Target, a sigma-70 family RNA polymerase sigma factor from Oscillospiraceae: MNITRERVDSLLKGYRKERPTLTVLLEQELSKEMPSRSTAETLDKELSLYSALVESVMKLNSHDRPVVLFHYFSEEHISISDTAAHFDIDPSTVCRILARAKKSLALIMNRNEGT

Starting nanobody (VHH), numbered sequentially along the chain: QVQLQESGGGLVAAGGSLRLSCAASGNIFGIIEMGWYRQAPGKERELVASIWSSGTTNYADSVKGRFTISRDNAKNTVYLAMASLKPEDTAVYYCAAAQLGKINFGSSGPGRFNYWGQGTQVTVSS

Predicted complex (target, then binder):
Amino acid sequence: MNITRERVDSLLKGYRKERPTLTVLLEQELSKEMPSRSTAETLDKELSLYSALVESVMKLNSHDRPVVLFHYFSEEHISISDTAAHFDIDPSTVCRILARAKKSLALIMNRNEGT
Amino acid sequence: QVQLQESGGGLVAAGGSLRLSCAASGNIFGIIEMGWYRQAPGKERELVASIWSSGTTNYADSVKGRFTISRDNAKNTVYLAMASLKPEDTAVYYCAAAQLGKINFGSSGPGRFNYWGQGTQVTVSS
């Protein structure tokens, strides 16, 4: 698949809110005596993009990775300003790091799909 | 590839306790379920306990109330606390994991799991 920066942005935003719901739905489907194969395969495919995202985040450079993890993967929503405060940098610098990271993640995710 | 490494098996007297550990390494992203199966000589592998990434657990009837499965997400490790052990619990215990994108939807029971450890022996003496 061709993963775009926009797709990465959507996945990052969905990780905390949408991914947990999809996970429960897949668990429920797989626990049925007669699971719907098409439903389970659709959920598995959608959820596998989130796992590919997490794997790709771990391949980011050492400067960008901590900012992405803190901003998007904390248990609760973290604002740009709170992220900036945490790392003692300007909010504009956080925005540049996150924009660069999304480009990198798209490249990494597209490269991983080929193997 | 995911590698699973079991530890904590051994010989224990009836009524005793053991704690099994299973550490996952490698490409661990997307593991949605981990669990323990056991196989006594001449028997098929049977589910002992499993835990979903959501935290939901499942137990075989024969171990309910005696065994507890838990997961430490930071260490990518699943544990099986076994108490009130009986000679019939004697078996090789295998760790198993199912990964998103590789789940076998045409199979129930152990066929759903994509990765297996090499097993650890638990022997309960009378």

All structures and binding outcomes here were predicted by computer, not measured.

## Mutant 1: F105H

F105H improved predicted binding, and this mutant became the parent sequence. In CDR3, the phenylalanine had rested against target L30, A40, E41 and D44. Histidine gave up L30, kept the others and added a hydrogen bond to D44. A ring that can donate a hydrogen bond probably suited this acidic patch better than a purely hydrophobic one.

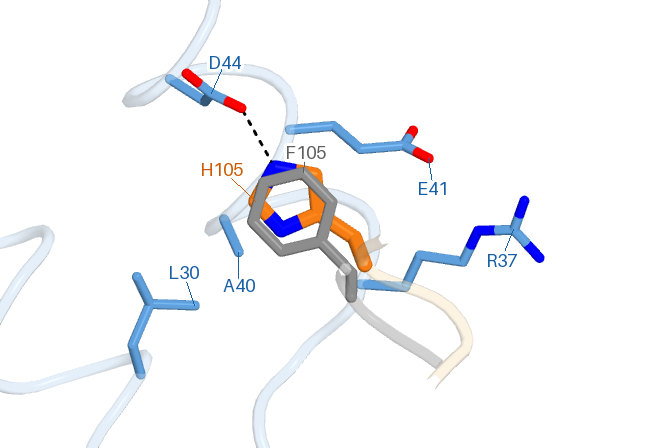
F105H, with the old side chain in gray, the new one in orange, and target L30, R37, A40, E41 and D44 in blue. Each close-up shows one of several predicted models, with close polar atoms joined by dashes; the text goes by what most predictions agree on, which may be fewer bonds.

## Mutant 2: W52A

With W52A, the design ranked far worse than the parent sequence. The CDR2 tryptophan had covered target E27 and L30, whereas alanine reached only E27. Removing the ring likely left a gap over the hydrophobic L30 side chain.

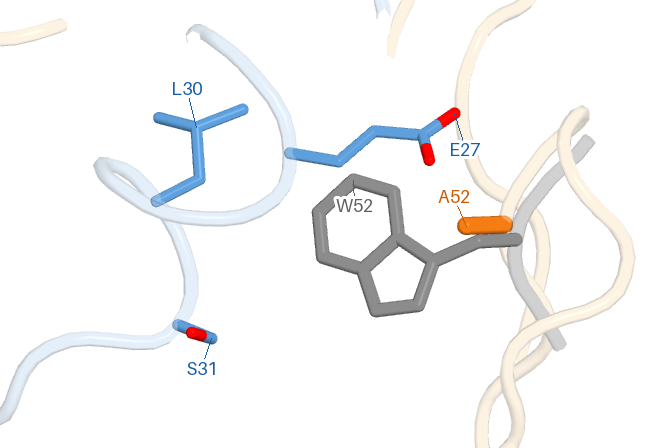
W52A beside target E27, L30 and S31.

## Mutant 3: N27H+R112M

N27H+R112M greatly reduced predicted binding. In the parent sequence, N27 in CDR1 only grazed target E55, and R112 in CDR3 only grazed target L30. The mutant could not be placed reliably on the target. Such faint contacts did not explain the loss, and neither edit could be singled out.

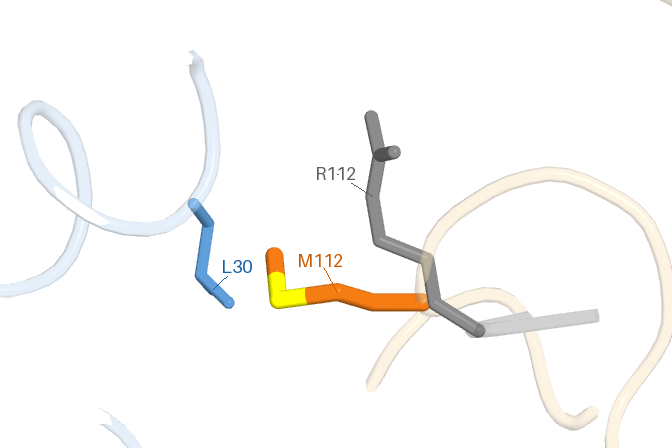
R112M overlaid on the parent's pose, near target L30.

## Mutant 4: I103V+H105V

The CDR3 pair I103V+H105V ranked far worse and gave no dependable bound structure. Binder I103 had lightly touched target L30 and D44, while H105 had sat against target A40, E41 and D44. Valine cannot supply the histidine's hydrogen bond to D44, which may have mattered, but this mutant did not separate the two edits.

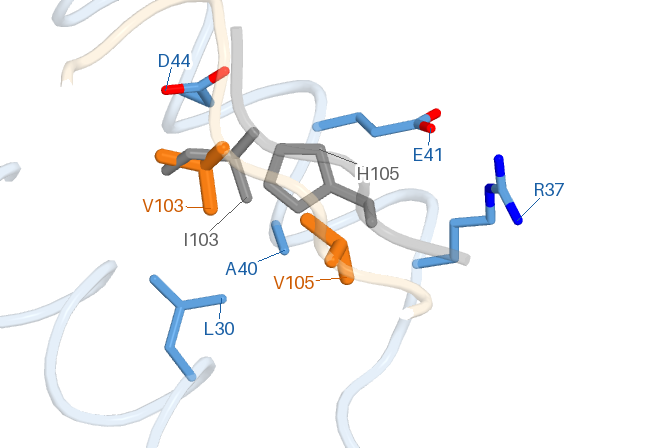
I103V+H105V with target L30, R37, A40, E41 and D44.

## Mutant 5: I103V

I103V alone also sharply reduced predicted binding, again leaving the binder's placement uncertain. The previous loss therefore need not have come from H105V. The isoleucine's marginal contacts with target L30 and D44 did not account for so large an effect from removing one methylene group. It may instead have supported the shape of CDR3.

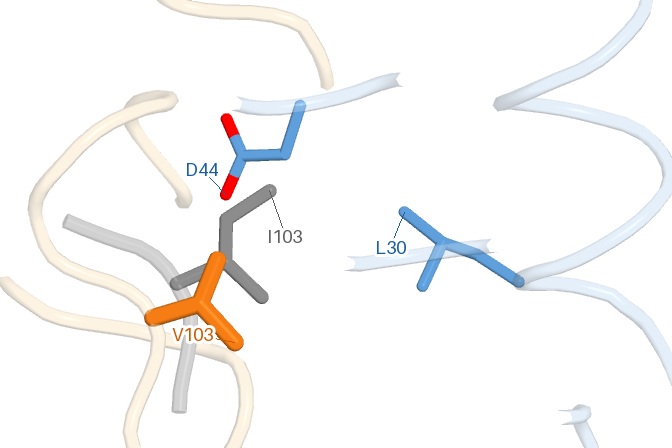
I103V superimposed on the parent's pose, with target L30 and D44.

## Mutant 6: L100Q

Predicted binding was reduced by L100Q. The CDR3 leucine had nestled against target D44, L47 and S48; glutamine kept only L47 and formed a hydrogen bond to target T23. Elsewhere, binder F29 traded target E55 for Y15 and S51, and binder K102 gained a salt bridge to target E55. The new polar contacts apparently did not make up for the leucine's fit along the target helix.

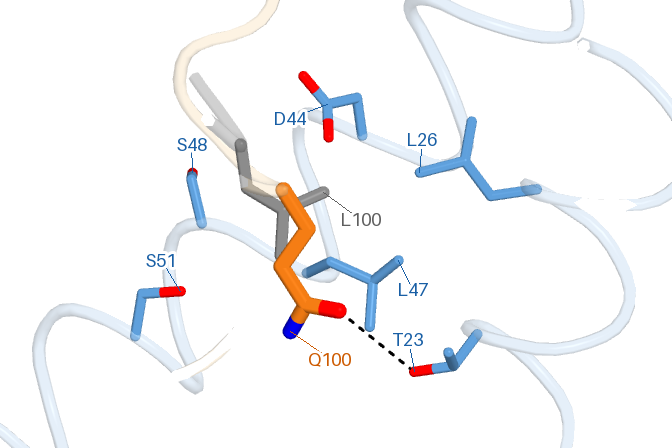
L100Q among target T23, L26, D44, L47, S48 and S51.

## Mutant 7: S53G+I103T

S53G+I103T ranked far worse, and no clear binding mode emerged. S53 in CDR2 had only brushed target T23, as had I103 in CDR3 with target L30 and D44. Threonine is shorter and more polar than isoleucine, so the loss was consistent with the sensitivity seen in I103V. Glycine could also have loosened CDR2, and the two effects could not be told apart.

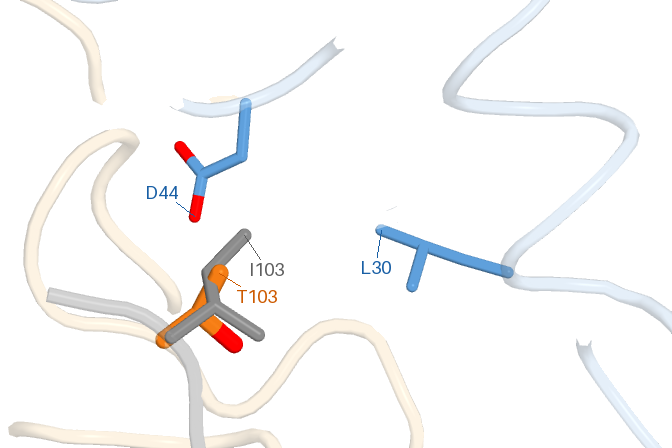
I103T laid over the parent's pose, near target L30 and D44.

## Mutant 8: G30R

G30R brought a large reduction in predicted binding. This CDR1 glycine had been just within reach of target S51, and the arginine mutant had no trustworthy modelled position. There may have been too little room for a long side chain beside the target helix, or the loop may have needed glycine's backbone freedom.

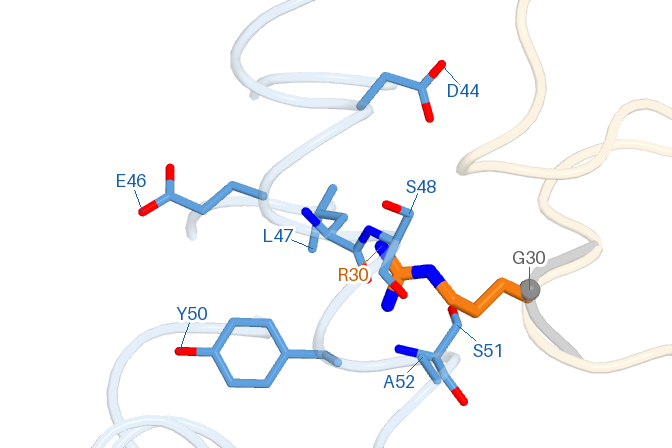
G30R overlaid on the parent's pose, with target residues including L47, S48, Y50 and S51.

## Mutant 9: W52F

W52F ranked better and joined F105H in the parent sequence. Phenylalanine preserved the tryptophan's contacts with target E27 and L30, and binder I103 settled more closely against target D44. Taken with W52A, this suggested that the CDR2 position needed enough hydrophobic bulk to reach L30, and that the smaller ring provided it with an easier fit.

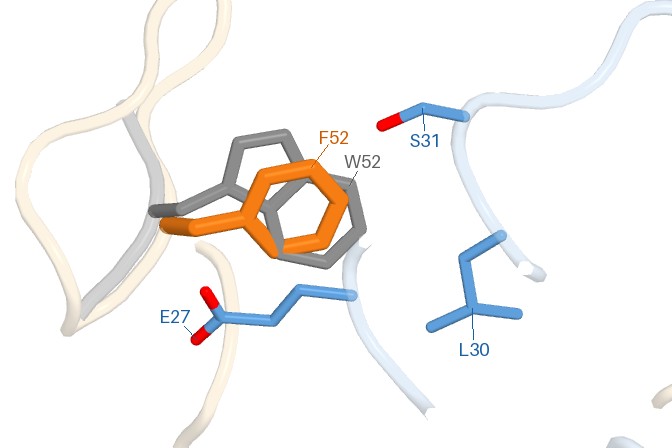
W52F next to target E27, L30 and S31.

## Mutant 10: S53N+R112W

Against the new parent sequence, S53N+R112W strongly reduced predicted binding. By this stage S53 in CDR2 had a hydrogen bond to target E27, while R112 in CDR3 still only skimmed target L30. The mutant's complex was too uncertain to interpret. Like mutant 3, it replaced binder R112 with a hydrophobic residue, but each time a second edit clouded the cause.

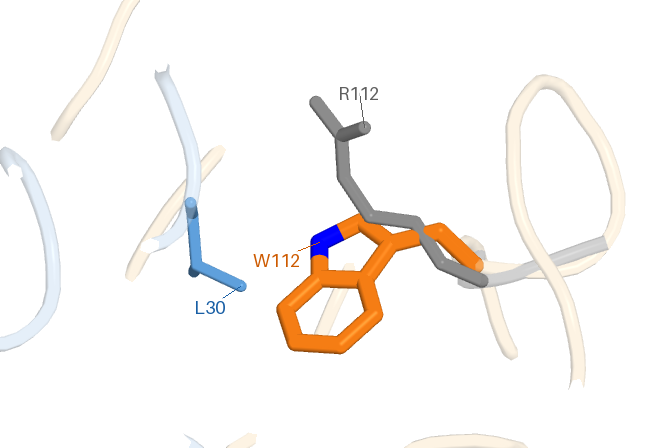
R112W superimposed on the parent's pose, beside target L30.

## Mutant 11: S108P

S108P left predicted binding essentially unchanged and was not carried forward. Neither serine nor proline made a lasting contact with the target from this CDR3 position. The loop seemed to tolerate a more rigid backbone here without benefiting from it.

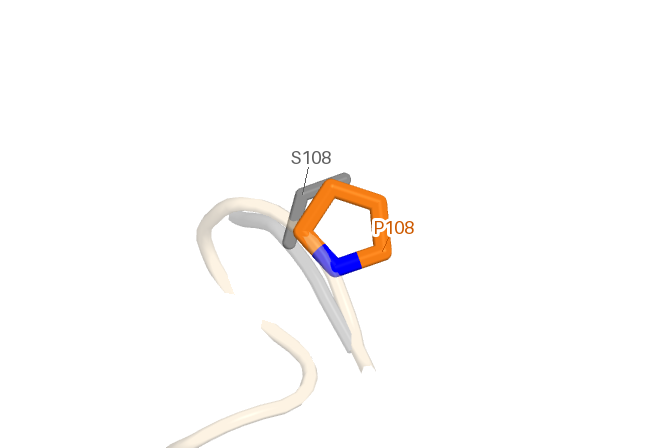
S108P, with no target residue near enough to be drawn.

## Mutant 12: K102S

The K102S mutant ranked worse. Both the CDR3 lysine and the serine made only glancing contact with target D44, so direct contacts did not explain the difference. One possibility was that the positive charge had offered longer-range attraction to this acidic face of the target.

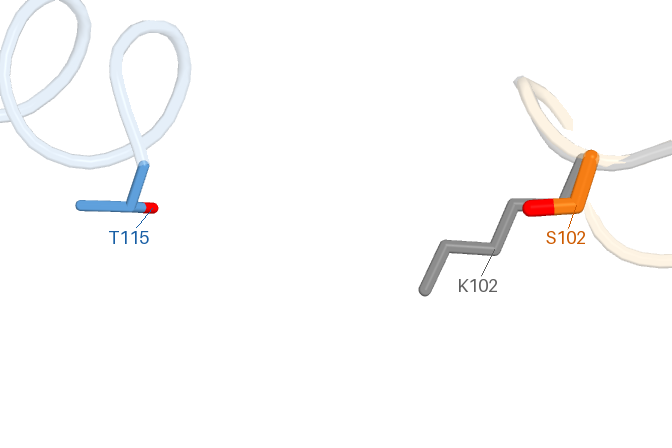
K102S shown with target T115.

## Mutant 13: G106R

G106R ranked about level with the parent sequence and was not kept. The CDR3 glycine had scarcely reached target R37; arginine lay against it, bringing two positive charges together. Binder N27 lost a hydrogen bond to target E55, and binder F29 and I103 lost their packing against target M58 and D44, respectively. The added contact may have roughly offset the repulsion and these losses.

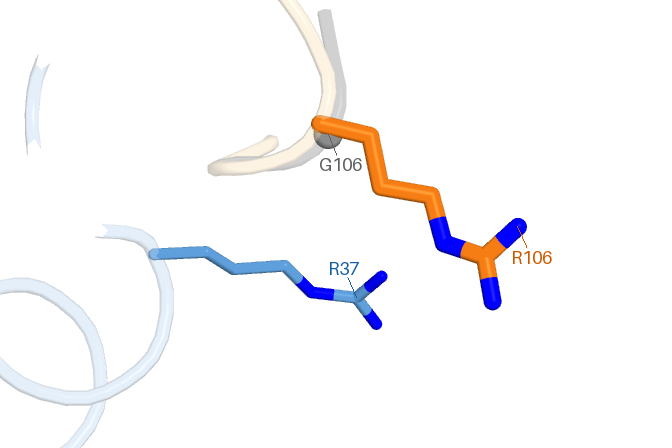
G106R alongside target R37.

## Mutant 14: S53E+S54T

Predicted binding improved with S53E+S54T, and both CDR2 edits entered the parent sequence. Binder S53 had hydrogen-bonded to target E27. Glutamate formed a salt bridge with target R19 and a backbone hydrogen bond to E27, although it also brought its negative charge near that of E27. Binder T54 kept the serine's backbone and side-chain hydrogen bonds to target E27 and added packing against it, while binder I103 eased away from target D44.

The salt bridge and threonine's extra methyl group plausibly outweighed the costs, but neither edit was tested alone.

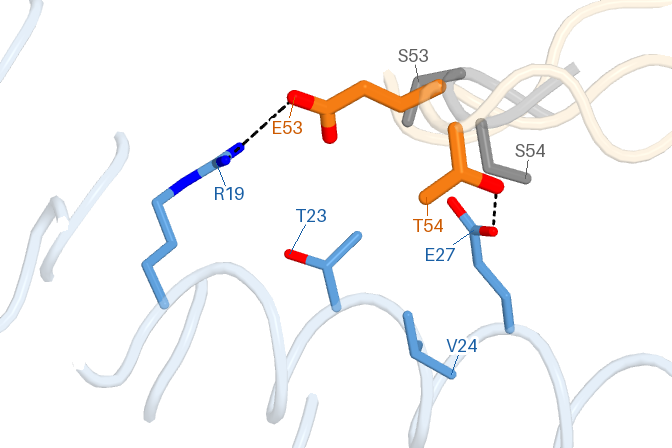
S53E+S54T with target R19, T23, V24 and E27.

## Mutant 15: F52Q

F52Q ranked far worse than the parent sequence. The CDR2 phenylalanine had spanned target E27 and L30, and with glutamine the binder had no well-defined placement. As with alanine, the likely cause was the loss of a broad hydrophobic surface, which a flexible polar side chain could not replace.

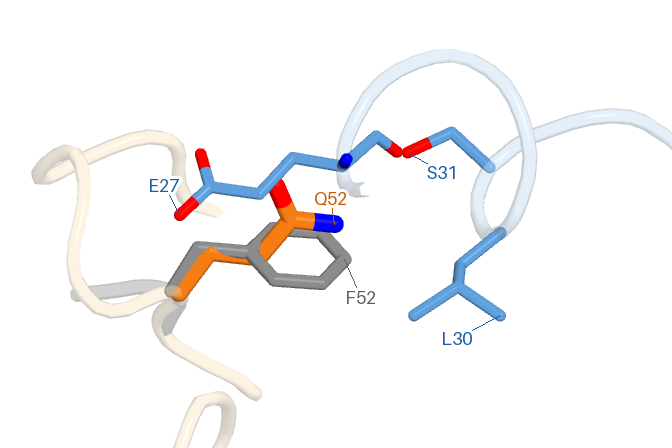
F52Q laid over the parent's pose, with target E27, L30 and S31.

## What the predictions favored

The best design carried W52F+S53E+S54T+F105H. It ranked far better than the starting nanobody, and its interface was predicted with moderate confidence.

Final sequence: QVQLQESGGGLVAAGGSLRLSCAASGNIFGIIEMGWYRQAPGKERELVASIFETGTTNYADSVKGRFTISRDNAKNTVYLAMASLKPEDTAVYYCAAAQLGKINHGSSGPGRFNYWGQGTQVTVSS

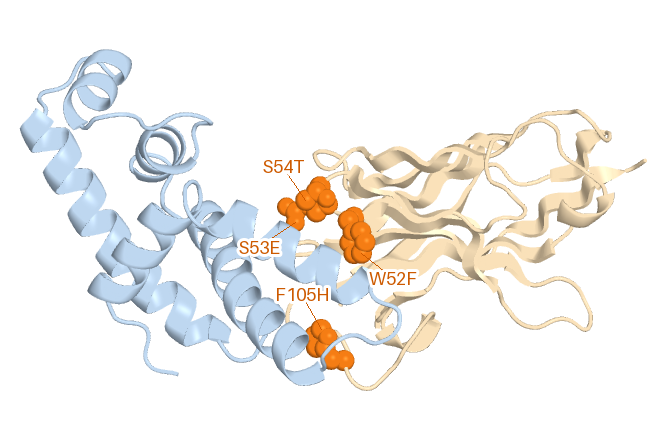
The whole final complex, with the target in pale blue, the binder in pale orange, and side chains that differ from the start as orange spheres.

In CDR2, the predictions favored an aromatic residue at binder position 52 over target E27 and L30, with phenylalanine ahead of tryptophan. Next to it they favored E53 and T54 as a pair, giving a salt bridge to target R19 and hydrogen bonds to target E27.

In CDR3, they preferred hydrophobic leucine to glutamine at position 100, against target D44, L47 and S48, and a hydrogen-bonding histidine to phenylalanine at 105. The backbone of binder G101 also held target D44. In CDR1, F29 lay against target V54, E55 and M58, and I32 against target L26 and E27, although no alternatives to G101, F29 or I32 were tried.

The predictions argued against small or polar replacements at binder position 52, arginine at 30, shortening I103 and removing the charge of K102. Hydrophobic replacements for binder R112 were also suspect, though only tested alongside other edits. Binder G30, K102 and I103 had little contact with the target, yet editing each reduced predicted binding, so a light contact was no sign that a position was free to change.